# Mutating a nanobody against a Bradyrhizobium DUF6894 protein

The target is a DUF6894 domain-containing protein from an unclassified Bradyrhizobium, and the sequence here may be just one domain of it. The site of interest spans one face of a helix and the neighboring strands and loops. All structures and binding effects below are computed, and none has been measured.

Target sequence: MKRYSFDIRGREELALDEEGMMLPSIEAAQREAANSLADLARDMSRGAEMQHLSIEVRNAAGQVAEAHLGWIVRRLQ

Starting nanobody (VHH, 125 residues): QVQLVESGGGSVQAGGSLRLSCAASGTTLSTYRVGWFRQAPGKEREGVAALRWSDGRTYYADSVKGRFTVSLDNAKNTVYLQMNSLKPEDTALYYCAATRLPFNQKIEEIVYAYWGQGTQVTVSA

Predicted structure:
Amino acid sequence: MKRYSFDIRGREELALDEEGMMLPSIEAAQREAANSLADLARDMSRGAEMQHLSIEVRNAAGQVAEAHLGWIVRRLQ
Amino acid sequence: QVQLVESGGGSVQAGGSLRLSCAASGTTLSTYRVGWFRQAPGKEREGVAALRWSDGRTYYADSVKGRFTVSLDNAKNTVYLQMNSLKPEDTALYYCAATRLPFNQKIEEIVYAYWGQGTQVTVSA
């Protein structure tokens, strides 16, 4: 078990994870980042203005992984 | 469909108190973090307070510590913001917001997925 922190980055914002989570491996942290990112994107009510979100995974030594999700909504009328 | 509705806003003189409510439909807030945000005219929206329902941990912006208290009522599926010792600087449109993310980003706007439409608080000098 090691501690991993999950910072959330939007277009002009960075939300630092001040607590972290204890996980058995970096592979587990990668899965958690991807799943959480998908949940955030699905649950968002802030509209089409957000085109890209990422989660930056850190351990005690520094950043070890990134997950990215992007979308585009085009108005055709 | 998750909907959040704020209520309890109004006008009050400096030094007064108000209690805001955030009621949810379409989900039970007990698995969420609920945050309060505010936006004054001409300013950016800022985080005010948050409550993690699972363990009752609370967070407050420095500008409101000691004056505002966030609390919950499980039976009513509602989160409250008690605002005491109000100042004219507290005048703003107040929003409640909710997130299911497991990470501890206390009152950072980007982490909140569901938002209410806001309730106005006006504090006269």

Numbering runs sequentially along each chain, with no antibody scheme. On the target, the helix contributes residues such as Ser36, Leu40 and Asp43, the strands Phe6, Ile8, Ala15 and Ile55, and the loops the acidic Glu13, Asp17 and Glu19.

Every mutation is in the nanobody, and each round is compared with the working design, meaning the best so far. Initially that is the starting nanobody, which the calculation cannot place reliably on the target, so its residues have no contacts to report.

## CDR3 and neighboring CDR2

Round 1 tries E109N, replacing an acidic CDR3 side chain with an uncharged amide. The mutation is predicted to be neutral and is not kept. The binding position remains uncertain, so removing this charge is apparently not enough to settle it.

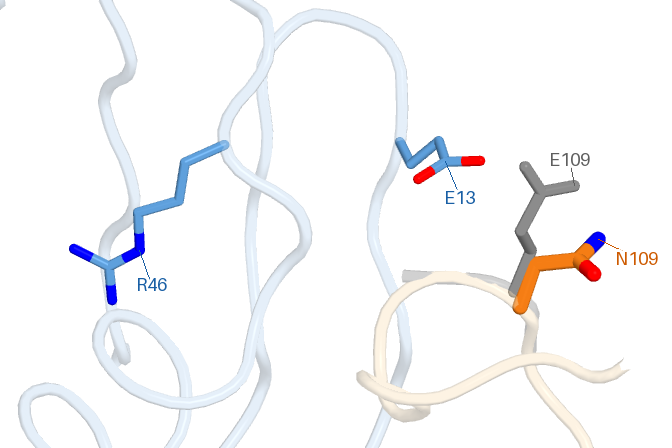
E109N near target Glu13 and Arg46, with the old side chain in gray, the new one in orange and target residues in blue. Here and below, any dashes link polar atoms that lie close in one sampled model; some don't hold up in repeat predictions, and the text doesn't count them.

Round 2 reverses a CDR3 charge with R100D. The variant scores level with the working design and is set aside. Asp100 lies close to the target's Asp43, a pairing of like charges that would be expected to offer little.

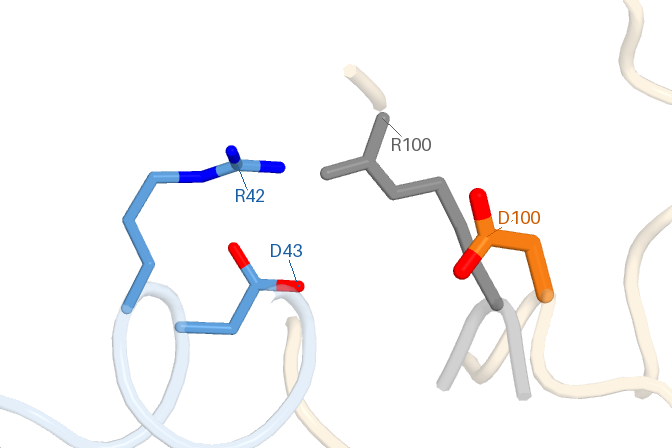
R100D with target Arg42 and Asp43.

In round 3, N104R puts a long, positive side chain in the middle of CDR3. It is disfavored by the calculation. No reliable placement emerges, so contacts cannot explain the drop, but adding positive charge against an acidic target is evidently no automatic gain.

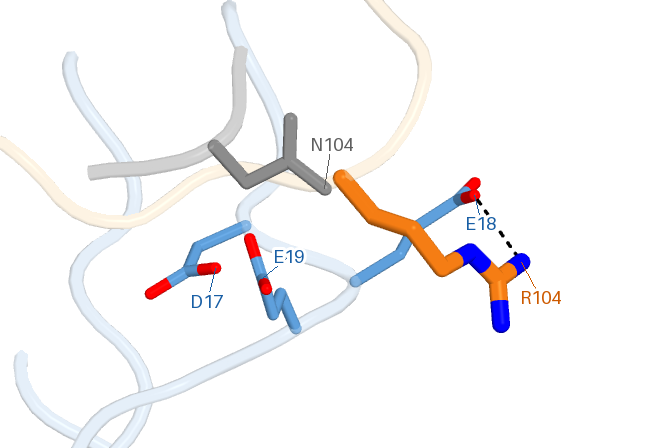
N104R beside target Asp17, Glu18 and Glu19.

Round 4, R100W/N104D, combines a large aromatic ring at 100 with an acid at 104. The result is a poorer predicted binder. Its position is again unresolved, and either mutation could be responsible.

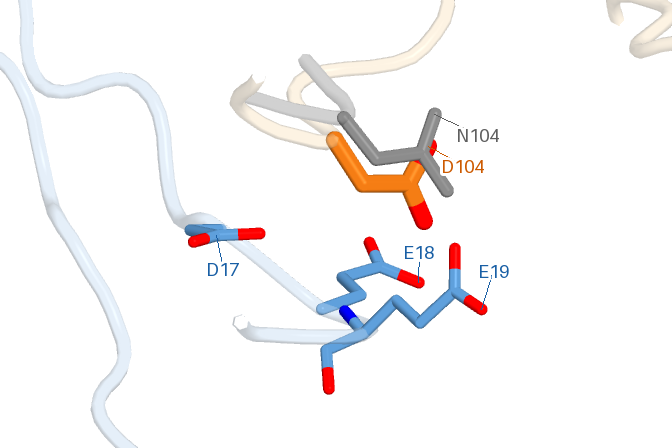
N104D beside target Asp17, Glu18 and Glu19.

Round 5 moves to CDR2 with R52N, exchanging arginine for a short, uncharged residue. The calculation finds little difference, and the working design is unchanged. Asn52 makes no consistent contact with the target, which fits the lack of effect.

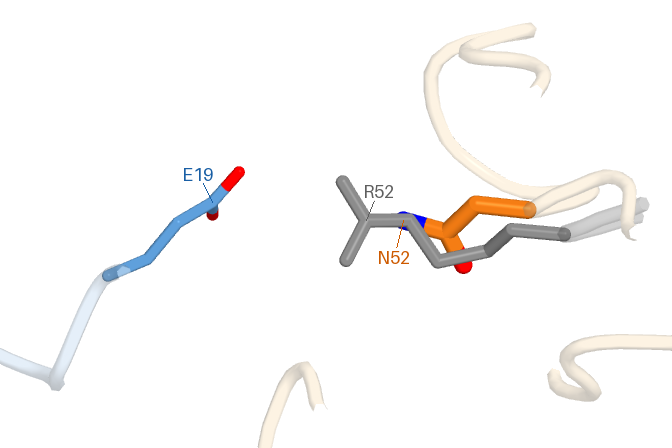
R52N with target Glu19.

R100K/A113K, in round 6, retains the charge at 100 and adds another late in CDR3. This pair is predicted to be deleterious. Without a dependable model of the complex, the cause stays open.

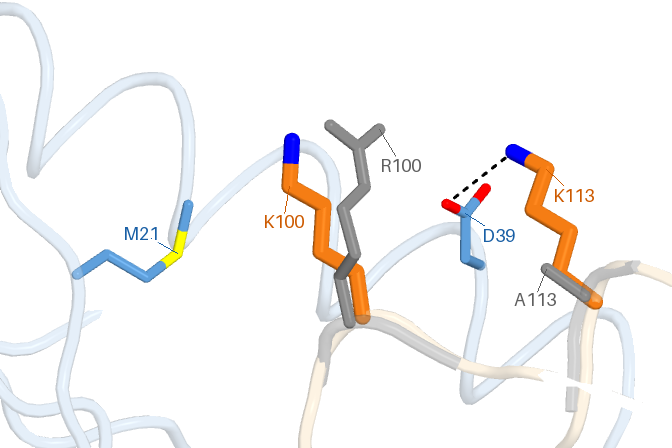
A113K and R100K with target Met21 and Asp39, the old binder overlaid on the new pose.

Round 7 is Y112N/Y114F, which removes one tyrosine's ring and the other's hydroxyl. It scores below the working design. The complex is still poorly defined, so neither loss can be tied to a particular interaction.

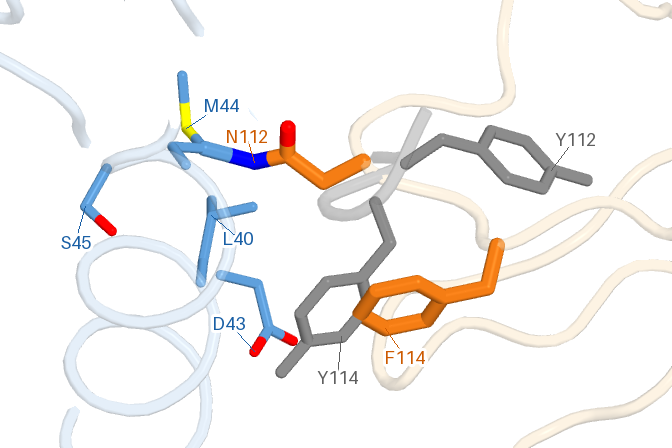
Y112N and Y114F near target Leu40, Asp43, Met44 and Ser45.

Round 8 pairs lysine at 100 with arginine in place of the CDR3 proline, R100K/P102R. The predicted effect is neutral, and the pair is dropped. Lys100 rests against the target's Asp39 and Arg102 against its Met21, but these contacts bring no apparent net benefit.

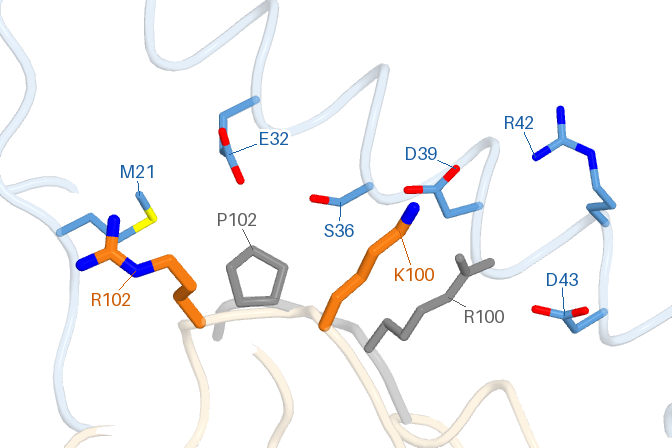
P102R and R100K with target Met21, Glu32, Ser36, Asp39, Arg42 and Asp43.

## The helix face and the loop around target Asp17

Round 9 makes two hydrophobic swaps in CDR3, L101F/I107L, where neither original residue has a defined partner. The pair is favored by the calculation and becomes the working design.

Phe101 sits against target Ile8, Ser36, Leu40 and Ile55, while Leu107 has no lasting contact. A broad, rigid ring suits this mostly nonpolar patch between helix and strands, and it may anchor the loop. That makes Phe101 the likelier contributor, although the two mutations are never tested separately.

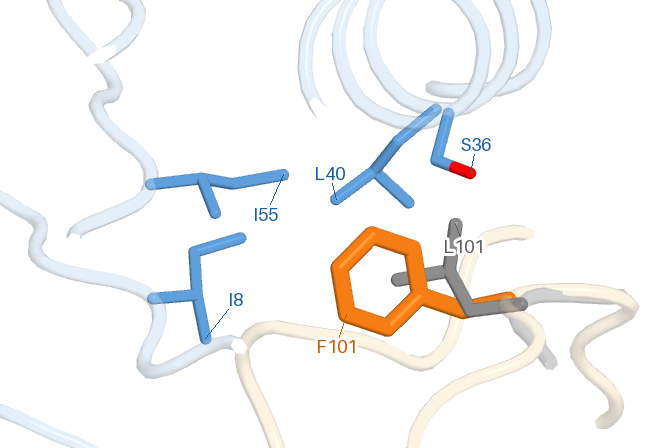
L101F among target Ile8, Ser36, Leu40 and Ile55.

Round 10 tests R52N/N104G. In the working design, Arg52 forms a salt bridge with target Glu19. Asn104 also touches Glu19, and its backbone hydrogen-bonds to target Asp17 and to the backbone of Glu18. The variant is a far better predicted binder, and both mutations are carried forward.

Asn52 has no persistent contact, and Gly104 keeps only the backbone hydrogen bond to Asp17. The nanobody's Lys106 leaves target Glu18 to form a salt bridge with Glu19, and its Phe103 loses contact with Asp17. Glycine may let the loop turn more comfortably, while removing Arg52 may free Glu19 for the lysine. R52N alone was neutral in round 5, but on a different background, so the credit cannot be divided.

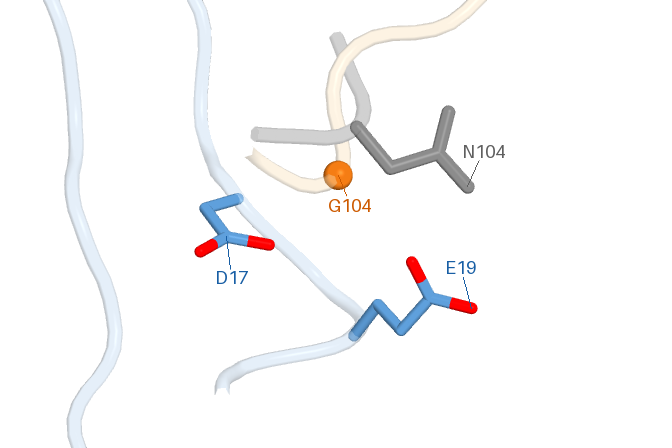
N104G with target Asp17 and Glu19.

## CDR3 along the strands and helix

Round 11 is Q105S/I110L. Gln105 hydrogen-bonds to the backbone of target Phe6 and Ala15 and lies along Ala15, Leu16 and Asp17. Ile110 touches target Ile8, Glu13 and Leu53. The variant scores far below the working design in the calculation.

It can no longer be placed with confidence. Serine is probably too short to reach the backbone groups that glutamine engages, and leucine branches differently from isoleucine, so either change could disturb the fit.

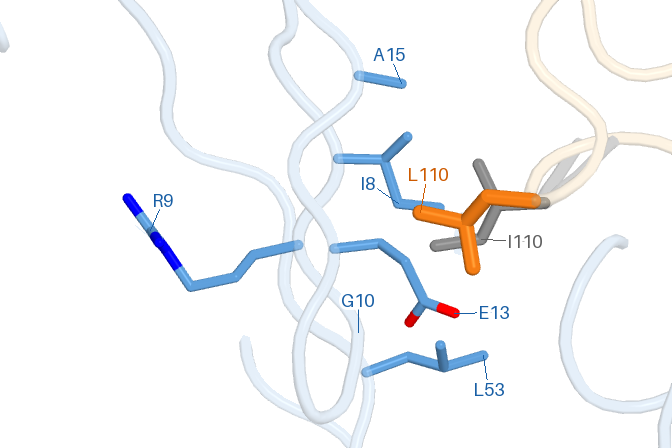
I110L with target Ile8, Arg9, Gly10, Glu13, Ala15 and Leu53.

In round 12, P102W replaces the proline that rests on target Ser36. The calculation strongly disfavors it, and the binding position becomes uncertain. Tryptophan may crowd the helix, and losing proline may loosen the backbone between the nanobody's Phe101 and Phe103. Arginine was tolerated here in round 8, but that round started from a design with no defined fit to lose.

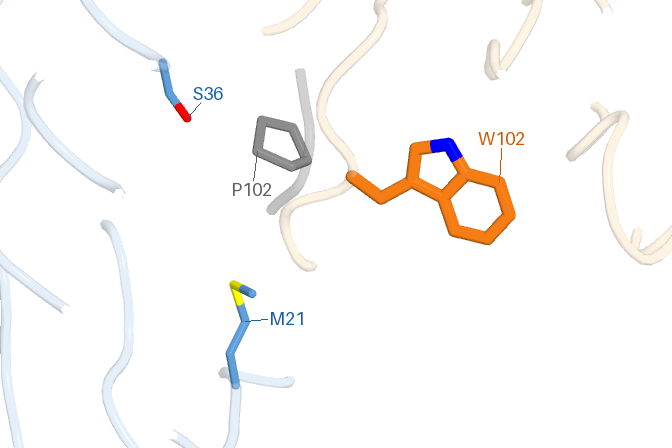
P102W with target Met21 and Ser36.

Round 13 changes position 110 alone with I110N, putting an amide where isoleucine meets target Ile8, Glu13 and Leu53. It is predicted to be highly deleterious, and no dependable arrangement survives. Asparagine is a poor partner for the nonpolar Ile8 and Leu53, which suggests that hydrophobic contact matters here.

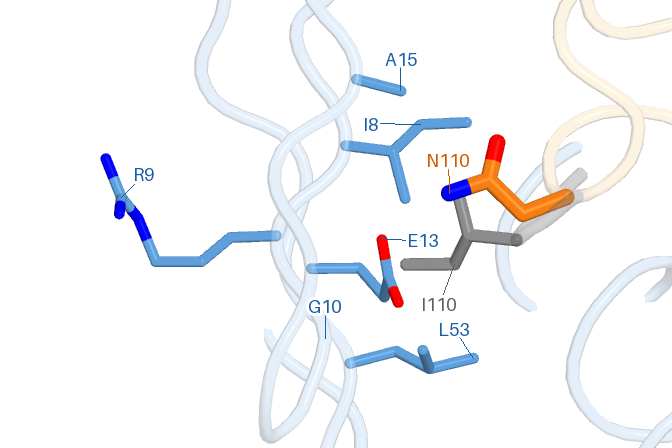
I110N with target Ile8, Arg9, Gly10, Glu13, Ala15 and Leu53.

Round 14 tries E109L, at a glutamate that has no regular contact with the target. The variant is a better predicted binder and takes over as the working design.

Leu109 has no regular contact either, so the interface does not explain the gain. An indirect effect on loop shape is possible. Charge removal alone is a doubtful explanation, since E109N was neutral, albeit in the starting nanobody.

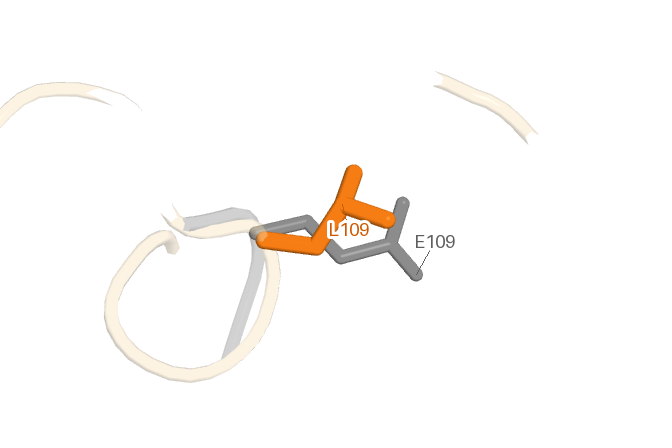
E109L, with no target residue near enough to be drawn.

## Charged, polar and hydrophobic contacts across CDR3

Round 15 combines R100D/Q105M. Arg100 forms a salt bridge with target Asp43, despite lying near the like-charged Arg42. Gln105 makes its hydrogen bonds to the target's Phe6 and Ala15 backbone and touches Ile8, Ala15, Leu16 and Asp17. The outcome is a much poorer predicted binder.

Its placement is unreliable. Aspartate would turn the attraction to Asp43 into repulsion, and methionine has glutamine's reach without its amide. Either could be costly. The neutral R100D result in round 2 does not clear that mutation, because the starting design had no established salt bridge to break.

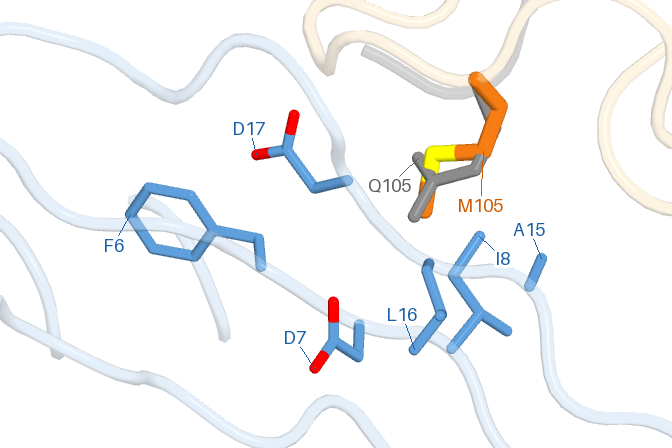
Q105M with target Phe6, Asp7, Ile8, Ala15, Leu16 and Asp17.

Round 16 alters both phenylalanines with F101I/F103Y. Phe101 covers target Ile8, Ser36, Leu40 and Ile55, and Phe103 meets target Phe6, Met21, Glu32 and Ser36. The pair is heavily disfavored by the calculation.

Ile101 retains Ser36 and Leu40 but no longer reaches the strand residues Ile8 and Ile55. Tyr103 keeps the old contacts and adds Ile8 and a hydrogen bond to Ser36. Meanwhile, the nanobody's Pro102 shifts from target Ser36 to Met21, and its Arg100 loses the Asp43 salt bridge. Underfilling at 101 is one plausible cause, and displacement of the loop by the added hydroxyl is another. Either way, a new hydrogen bond does not guarantee a better design.

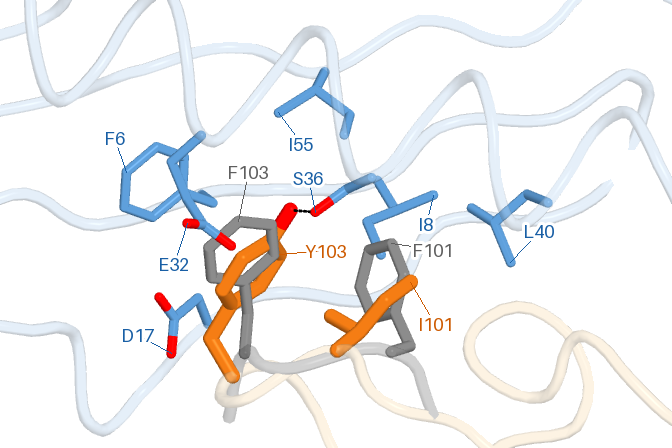
F103Y and F101I with target Phe6, Ile8, Asp17, Glu32, Ser36, Leu40 and Ile55.

In round 17 the mutations are I110L/V111G. Ile110 contacts target Ile8, Glu13 and Leu53, and Val111 also leans on Ile8. The predicted effect is severely deleterious.

Leu110 touches Ile8, Arg9, Glu13 and Ala15 but loses Leu53, while Gly111 only grazes Ile8 and Leu40. Elsewhere, the nanobody's Tyr59 gains a hydrogen bond to target Glu19, Gly104 gains a backbone hydrogen bond with Glu18, and Lys106 gives up its Glu19 salt bridge to lie against Glu18. Thinner hydrophobic cover around Ile8 and Leu53 may let the loop slip. I110L is never tested alone, so its share is unknown.

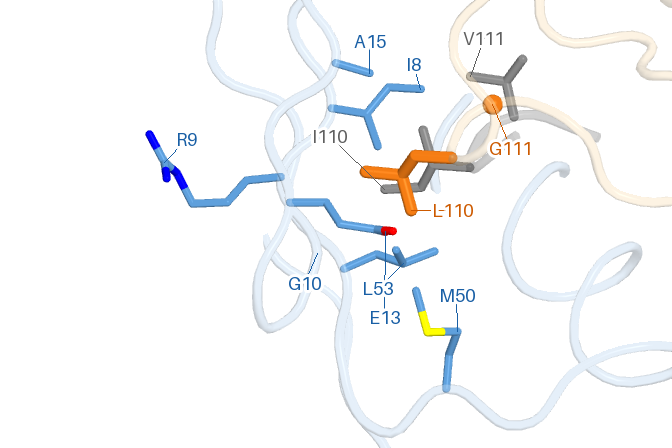
I110L and V111G with target Ile8, Arg9, Gly10, Glu13, Ala15, Met50 and Leu53.

Round 18, K106E, reverses the charge of the lysine paired with target Glu19. The variant scores far below the working design, and its modelled position becomes unreliable. The likely reason is that a salt bridge gives way to repulsion from the target's run of acids, Asp17, Glu18 and Glu19.

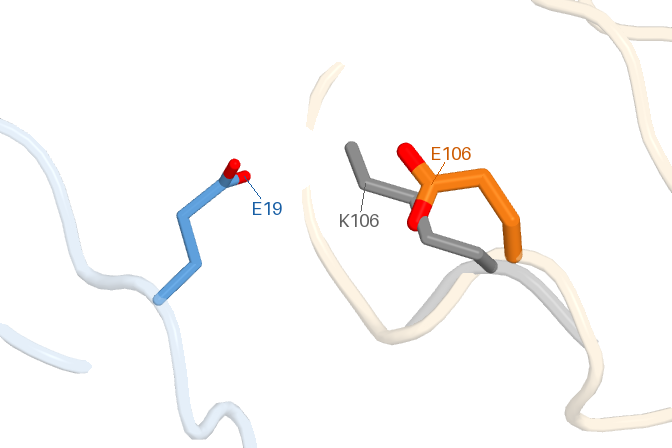
K106E with target Glu19, the variant overlaid on the earlier design's pose.

## The interface as a whole

The best design is the one from round 14, carrying R52N/L101F/N104G/I107L/E109L. It is a far better predicted binder than the starting nanobody, with a confidently modelled interface formed by CDR3.

Final sequence: QVQLVESGGGSVQAGGSLRLSCAASGTTLSTYRVGWFRQAPGKEREGVAALNWSDGRTYYADSVKGRFTVSLDNAKNTVYLQMNSLKPEDTALYYCAATRFPFGQKLELIVYAYWGQGTQVTVSA

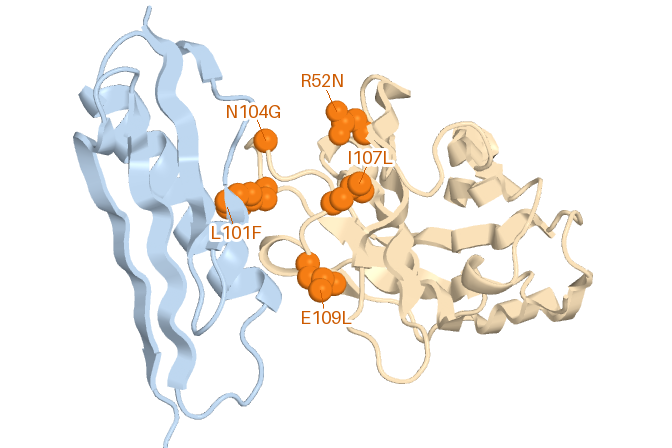
The final complex, with the target in pale blue, the nanobody in pale orange and side chains that differ from the start as orange spheres.

The predictions favor a loop that lays hydrophobic side chains between the target's helix and strands. In the nanobody, that means phenylalanine at 101 against target Ile8, Leu40 and Ile55, phenylalanine at 103 against target Phe6 and Met21, and a compact proline between them. Ile110 and Val111 extend the cover over target Ile8, with Ile110 reaching Leu53.

Around this core, the favored design has glycine at 104, a glutamine at 105 that reaches the target's backbone, and positive charges at 100 and 106 facing target Asp43 and Glu19. The nanobody's Glu108 touches target Ala15, and its Ala113 and Tyr114 meet the helix around Asp43, though none is tested alone. Leucine is favored at 109 for reasons the contacts leave unclear.

On single-mutation evidence, the predictions argue against an acid at 106, asparagine at 110, tryptophan at 102 and, in the starting nanobody, arginine at 104. Paired mutations add a less certain warning against shrinking 101 or 111, adding a hydroxyl at 103, removing the amide at 105, making 100 acidic or swapping Ile110 for leucine.